Biochemist: The target is a bacterial 1,4-alpha-glucan branching enzyme, possibly a single domain of it.

Target sequence: MSETQSTRDHETIRAWAEERDGRPAKIETSGEGGILRIDFRDPDDRMTVIEWEEFFEIFDESDLDFLYQEKTEDGGTSRFNKFVSAS

Starting nanobody, numbered sequentially along the chain: QVQLVESGGGLVQTGDSLRLSCAASGRILLILQMGWFRQAPGKERELVAAIRVGSGKTYYADFAKGRFTISRDNAKNMLYLRMSSLKPEDTAVYYCAADYNSTTLDNSEYVDYWGQGTQVTVSS

Computed backbone of the complex, before any changes:
């Protein structure tokens, strides 16, 4: 199924990412806290792997939703994800 | 907000080379991938090539392999597509694309930012 889902549940996000060999990460900015990413092991000097505790502190403080898909249209495992501001 | 502005399109002859440019501005620090898509009249928009901003890893559609080269100047935030051995079937509007938070650029539905497009026309 290629349906886009939305969640704020920390355990759902962690499980989704870890099932896909993803790790919690951030990119430092000139602002506070950094910008969240899921690291799927593509090298990027801007990216810092962090613990899930810090990840979810930033997630909650930034008032984010996590958009994701379980499956691609072809039925494979999807790595599609986005962090969006809750409005 | 990210703005993408393409340039370098035009009318060329079969066998010619052409280089497209895309200037990125705005909150560009967070872009993870950039790429080029194209859309011919009556066809769906399709991936041409993509590049990961951090690693510089590149991806090419089968039709582009060996003829097209994607590159990026990180210091200038410029994306390029060098096209050689152009054919009439390469005629299309070429779009610069940027992906902010997803892990793939090969699906146009998940592209975060698009440019306005630049027309490339290859005469026979």
């Amino acid at each position: 199924m290629s349906e886009t889902q939305s969640t704020r549940d920390h355990e759902t996000i962690r499980a989704w990412a870890e099932e896909r060999d993803g790790r919690p990460a951030k990119i430092e900015t000139s602002g506070e806290g950094g910008i969240l990413r899921i690291d799927f092991r593509d090298p990027d000097d801007r990216m810092t792997v962090i613990e899930w505790e810090e990840f979810f502190e930033i997630f909650d403080e930034s008032d984010l939703d996590f958009l994701y898909q379980e499956k691609t249209e072809d039925g494979g495992t999807s790595r599609f994800n986005k962090f969006v501001s809750a409005s | 907000q990210v703005q993408l502005v393409e340039s370098g399109g035009g009318l060329v002859q079969t066998g010619d080379s052409l280089r497209l440019s895309c200037a990125a501005s705005g909150r560009i620090l967070l872009i993870l991938q950039m790429g080029w898509f194209r859309q011919a009249p009556g066809k769906e928009r399709e991936l041409v090539a993509a590049i990961r901003v951090g690693s510089g890893k590149t991806y090419y559609a089968d039709f582009a392999k060996g003829r097209f080269t994607i590159s990026r100047d990180n210091a200038k935030n410029m994306l390029y597509l060098r096209m050689s051995s152009l054919k009439p079937e390469d005629t299309a509007v070429y779009y610069c694309a940027a992906d902010y938070n997803s892990t793939t650029l090969d699906n146009s539905e998940y592209v975060d930012y698009w440019g306005q497009g630049t027309q490339v026309t290859v005469s026979s």

Structural biologist: Every structure and every effect on binding here is a computed prediction, not a measurement.

Biochemist: The first trial puts Arg52→Ala + Gly54→Met + Tyr110→Trp into the binder. What happens?

Structural biologist: Predicted binding is weaker, and no reliable complex forms. In the starting design, our parent, Arg52 makes a salt bridge with target Asp42, while Tyr110 hydrogen-bonds to target Gln69 and rests against Phe80. Losing the charge or the hydroxyl could hurt, as could crowding at position 54.

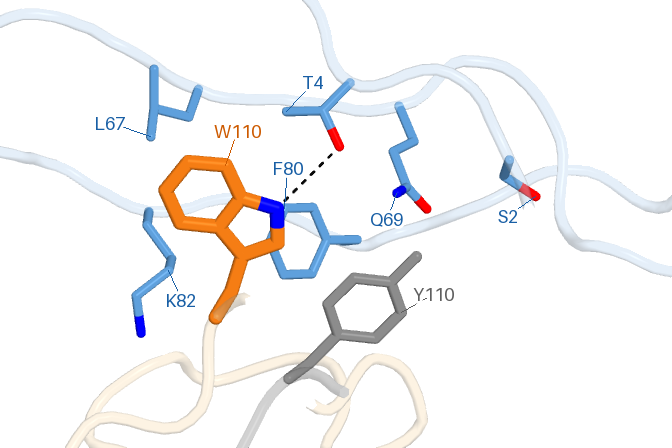
Binder Tyr110→Trp, old side chain gray and new orange, with target residues including Gln69 and Phe80 in blue. Dashes in these pictures mark polar contacts in a single prediction; only those that persist from model to model count as bonds in the text.

Biochemist: What about Lys57→Arg + Thr103→Gln + Tyr110→Phe?

Structural biologist: The prediction is about level, so the parent stays. Arg57 gains a salt bridge to target Asp42, and Gln103 hydrogen-bonds to the target backbone at Phe80 instead of Arg79. Phe110 still meets target Phe80 but lacks the hydroxyl that reached Gln69. Gains and losses may cancel.

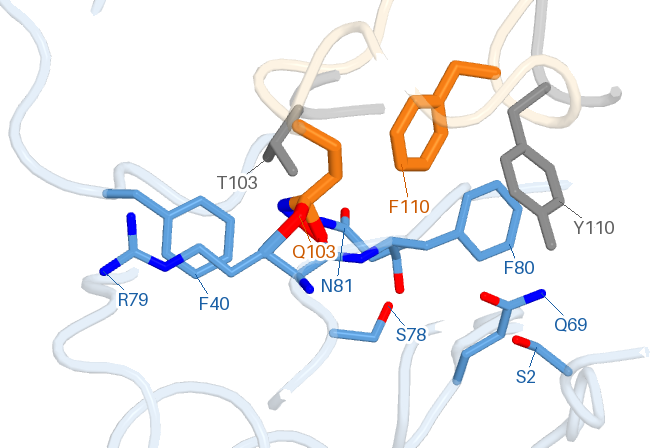
Binder Thr103→Gln + Tyr110→Phe with target Phe40, Gln69, Arg79 and Phe80.

Biochemist: And Leu32→Gly + Asn101→Asp?

Structural biologist: That pair comes out behind in the prediction. The parent's Leu32, in CDR1, lies against target Ile27 and Arg37, and its Asn101, in CDR3, against target Lys82. The variant cannot be placed with confidence, so the contacts don't show which substitution matters.

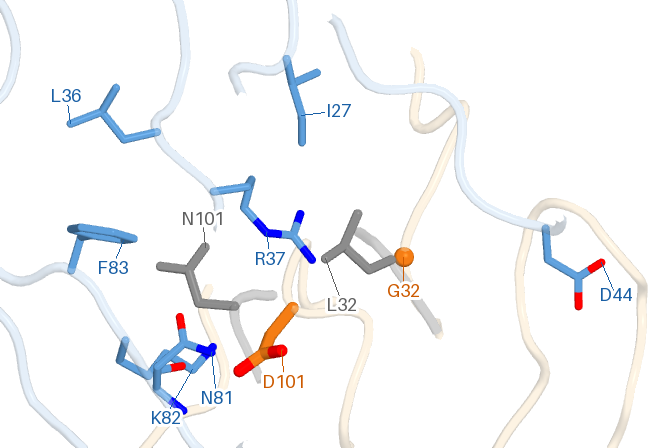
Binder Leu32→Gly + Asn101→Asp with target Ile27, Arg37 and Lys82.

Biochemist: How does Leu29→Tyr + Ile31→Tyr + Asn101→Phe do?

Structural biologist: Predicted binding weakens, and the binder's position becomes uncertain. Its Leu29 and Ile31 hold target Arg46 through backbone hydrogen bonds. Bulky rings might disturb that stretch of loop, or fit poorly beside target Lys82.

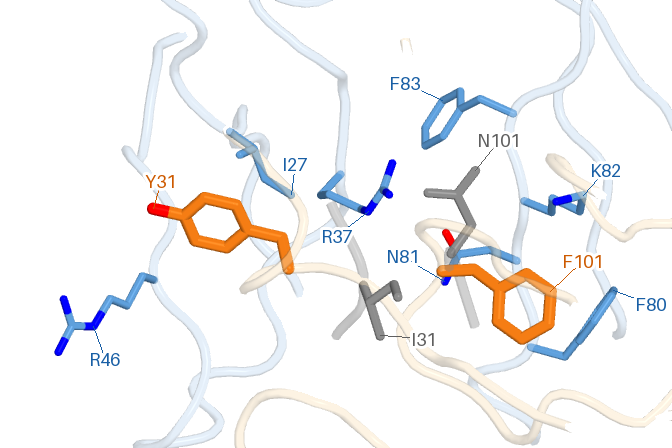
Binder Ile31→Tyr + Asn101→Phe with target Arg37, Arg46 and Lys82.

Biochemist: Next is Leu29→Ser + Thr103→Tyr + Thr104→Ser.

Structural biologist: This comes out ahead in the prediction and becomes the parent. Ser29 keeps the backbone bond to target Arg46. Tyr103 gives up a hydrogen bond to the backbone of target Arg79, but lies against Asp42 as well as Phe40 and Arg79. Ser104 has no consistent partner, and binder Leu32 gains contact with target Met47. The broad aromatic surface may help, though its contribution isn't isolated.

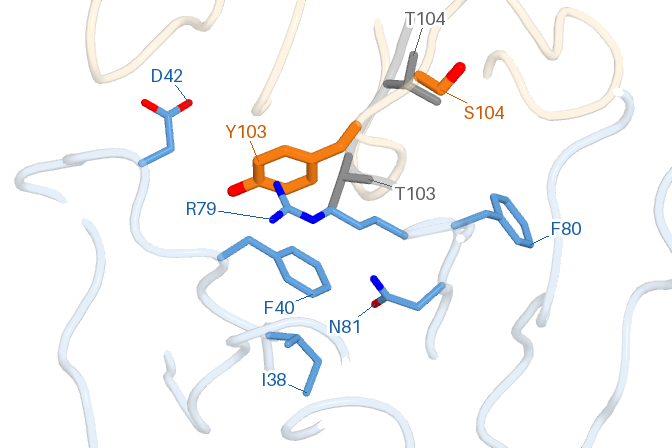
Binder Thr103→Tyr + Thr104→Ser with target Phe40, Asp42 and Arg79.

Biochemist: What does Asn107→Arg do alone?

Structural biologist: Predicted binding is essentially unchanged, and the parent stands. Arginine trades a hydrogen bond with target Gln69 for one with Ser2, and stretches along Gln69 and Phe80. Binder Tyr110 also engages target Lys82, yet the extra contacts bring no clear advantage.

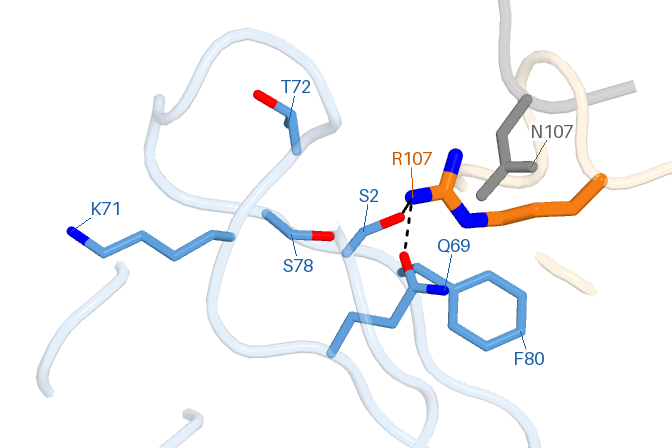
Binder Asn107→Arg with target Ser2, Gln69 and Phe80.

Biochemist: And Leu30→Ser + Arg52→Lys?

Structural biologist: It falls behind in the prediction, without a dependable binding arrangement. The parent's Leu30 covers target Ile27 and Ile35, a hydrophobic patch that small, polar serine probably covers poorly. Lysine keeps the positive charge but may not reach target Asp42 as arginine does.

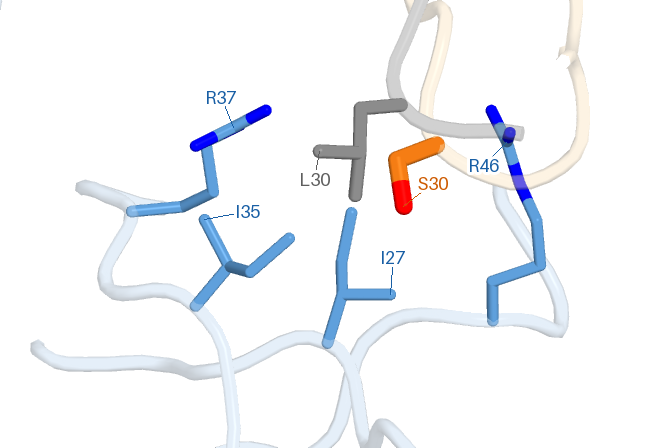
Binder Leu30→Ser with target Ile27, Ile35 and Arg37.

Biochemist: What about Ser29→Glu + Leu30→Ile + Arg52→Tyr + Ser55→Tyr?

Structural biologist: Predicted binding is weaker, with no trustworthy complex to inspect. Tyr52 cannot form the salt bridge to target Asp42, and Tyr55 replaces a small hydrogen-bond partner of that same aspartate. Disrupting this polar site is plausible, but the CDR1 substitutions could contribute.

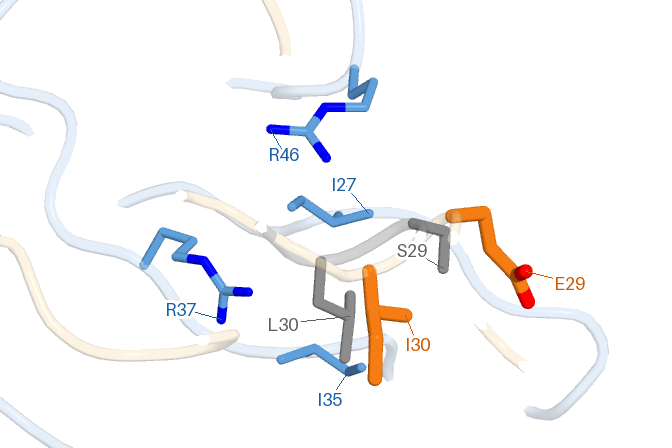
Binder Ser29→Glu + Leu30→Ile with target Ile27, Ile35 and Arg46.

Biochemist: And Leu32→Gly by itself?

Structural biologist: Predicted binding is stronger, making this the new parent. Leucine's packing against target Arg37 and Met47 goes, and glycine only grazes the surface. The gains appear in CDR3: Asn101 hydrogen-bonds to target Lys82, Tyr103 to target Asp42, and Tyr110 meets target Leu67. Perhaps removing bulk lets the neighboring loop settle better.

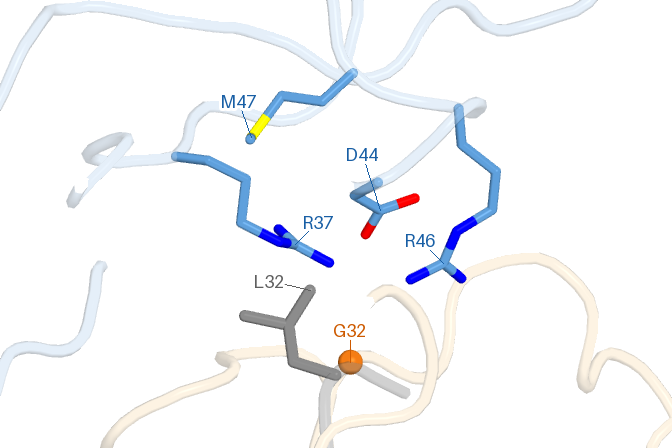
Binder Leu32→Gly with target Arg37, Arg46 and Met47.

Biochemist: What happens with Asp112→Gly?

Structural biologist: It roughly ties in the prediction, so Asp112 stays. Its salt bridge to target Lys82 disappears, along with the new hydrogen bonds from binder Asn101 and Tyr103. The contacts don't explain why this costs so little.

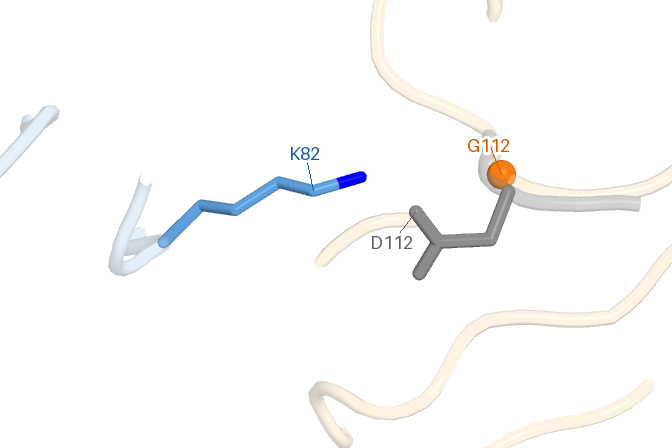
Binder Asp112→Gly with target Lys82.

Biochemist: Then Gly32→Phe + Arg52→Tyr + Gly54→Asn + Asn101→Thr?

Structural biologist: That comes out far behind in the prediction, and the binder finds no convincing placement. Both glycines sit at the target surface near Arg46, where larger residues may not fit. The substitutions also remove the charge facing target Asp42 and alter a hydrogen-bond partner of target Lys82.

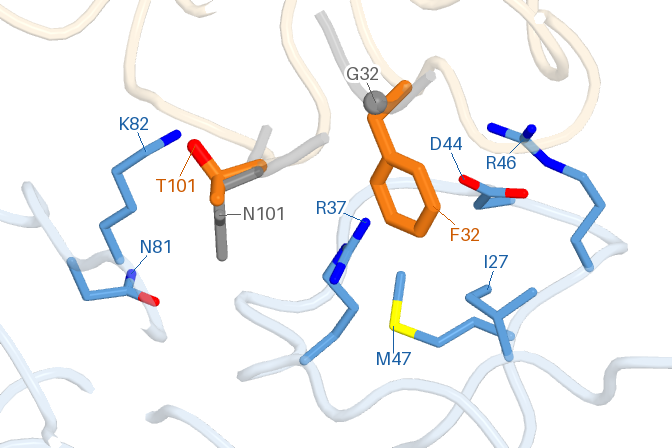
Binder Gly32→Phe + Asn101→Thr with target Arg37, Arg46 and Lys82.

Biochemist: How about Ser55→Lys + Asn101→Ser?

Structural biologist: Weaker binding is predicted, and the geometry is unresolved. The parent's Ser55 bonds backbone to backbone with target Pro43, a close approach that lysine might upset. Serine at binder position 101 may be too short to engage target Lys82 well.

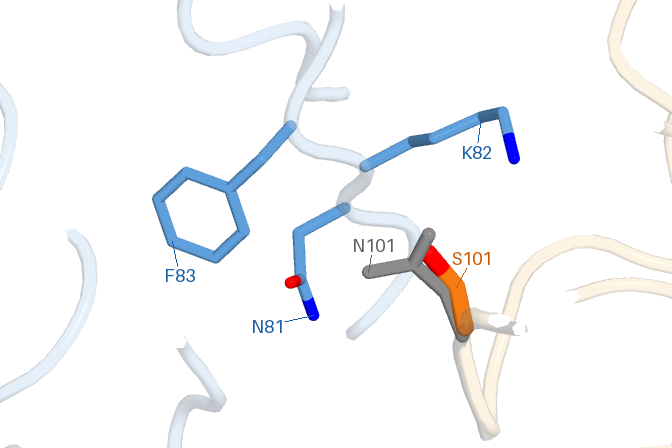
Binder Asn101→Ser with target Asn81, Lys82 and Phe83.

Biochemist: And Leu30→Ala + Gly54→Asp + Ser102→Arg + Tyr103→Trp?

Structural biologist: Predicted binding is much weaker, with no credible docked structure. Alanine probably cannot replace leucine against target Ile27, Thr29 and Ile35, and Asp54 would bring a like charge near target Asp44. The larger CDR3 residues may add crowding.

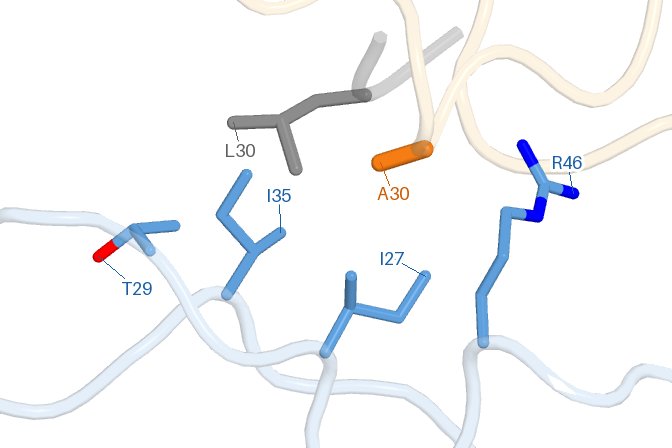
Binder Leu30→Ala with target Ile27, Thr29 and Ile35.

Biochemist: What does Ser102→Pro + Asn107→Arg give?

Structural biologist: It comes out far ahead in the prediction and takes over as parent. Pro102 presses against target Arg37, which serine only brushed, and may stiffen CDR3. Arg107 keeps contact with target Phe80 and adds a hydrogen bond to Thr4, while binder Arg52 now nestles against target Asp42. Arg107 made little difference in an earlier parent, which hints at proline or the combination.

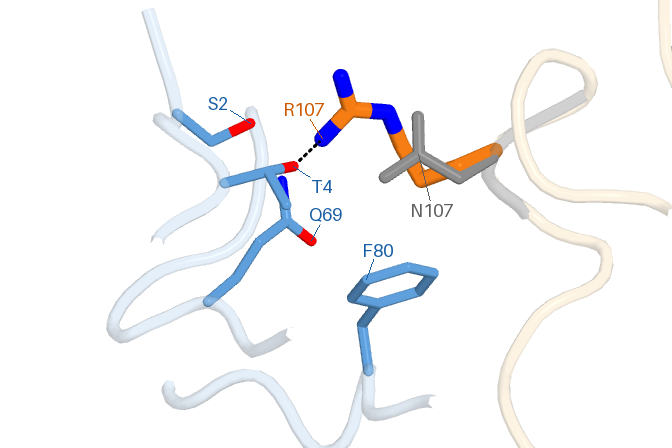
Binder Asn107→Arg with target Thr4, Gln69 and Phe80.

Biochemist: And Pro102→Tyr?

Structural biologist: Predicted binding is far weaker, so proline stays. Tyrosine loses the contact with target Arg37 and merely skims Phe80 and Asn81. Binder Arg52 and Tyr103 lose contacts with target Asp42, and binder Asp106 ends up near the like-charged target Glu73. This suggests that compact proline supports a fit that a large aromatic residue disrupts.

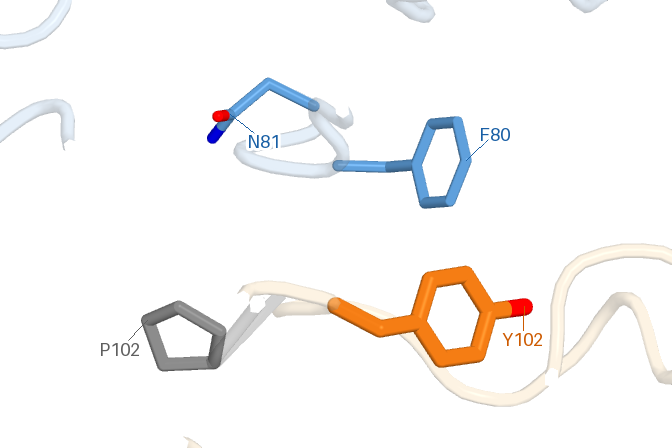
Binder Pro102→Tyr with target Phe80 and Asn81, the old binder laid onto the new pose.

Biochemist: What about Arg27→Asn + Ile31→Gln + Gly54→Gln + Pro102→Glu?

Structural biologist: This lands far behind in the prediction, with no well-defined complex. Losing proline's fit against target Arg37 would agree with the previous trial. However, binder position 31 bonds to target Arg46 and position 54 lies close to it, so the cause remains open.

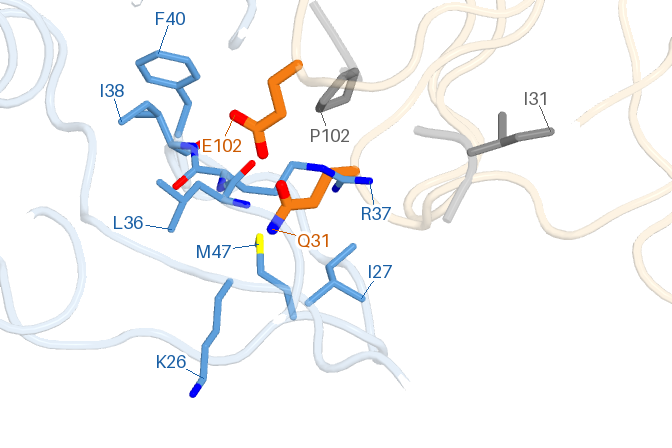
Binder Ile31→Gln + Pro102→Glu with target Ile27, Arg37 and Phe40, the variant laid onto the parent's pose.

Biochemist: And Ile28→Thr + Gln33→Leu + Asn101→Asp + Val111→Tyr?

Structural biologist: Predicted binding is stronger, and all four are kept. Asp101 adds a salt bridge to target Lys82, while the other three make no lasting target contact. Binder Arg107 gains a hydrogen bond to target Gln69, though binder Leu30 loses its backbone bond to target Arg37. Charge pairing is a plausible explanation, but isn't isolated. Gly32 and Asp101 together fell behind in the starting design, so their value apparently depends on the surrounding sequence.

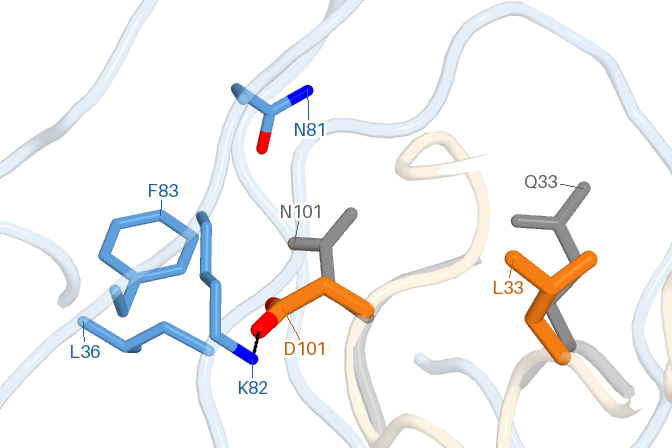
Binder Gln33→Leu + Asn101→Asp with target Leu36, Asn81 and Lys82.

Biochemist: Which design is best overall?

Structural biologist: That one, which has a confidently modelled interface and comes out far ahead of the start in the prediction. It carries Ile28→Thr + Leu29→Ser + Leu32→Gly + Gln33→Leu + Asn101→Asp + Ser102→Pro + Thr103→Tyr + Thr104→Ser + Asn107→Arg + Val111→Tyr.

Final sequence: QVQLVESGGGLVQTGDSLRLSCAASGRTSLIGLMGWFRQAPGKERELVAAIRVGSGKTYYADFAKGRFTISRDNAKNMLYLRMSSLKPEDTAVYYCAADYDPYSLDRSEYYDYWGQGTQVTVSS

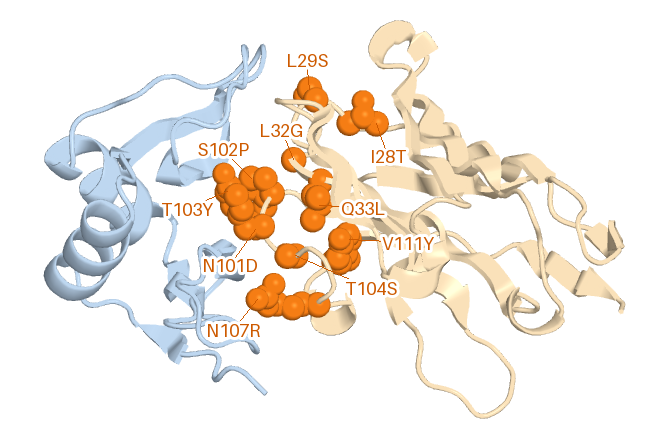
The final complex, target pale blue and binder pale orange, with side chains that differ from the start as orange spheres.

Biochemist: So what does this target want from a binder?

Structural biologist: In CDR1, the predictions favor hydrophobic Leu30 against target Ile27 and Ile35, backbone bonds from positions 29 and 31 to target Arg46, and, in this background, glycine at 32. In CDR2, they favor positively charged Arg52 and small, polar Ser55 around target Asp42 and Pro43.

In CDR3, they favor Pro102 against target Arg37, aromatic Tyr103 against target Phe40 and Arg79, and Arg107 with aromatic Tyr110 around target Phe80. Binder Asp99, Asp101 and Asp112 offer negative charge to target Lys82, although Asp112 appears dispensable in an earlier parent.

The clearest thing to avoid is tyrosine at binder position 102. Every variant replacing binder Leu30, Arg52, Gly54 or Ser55 also has weaker predicted binding. Those substitutions always come with others, so their individual costs are uncertain, but the predictions favor leaving these residues alone.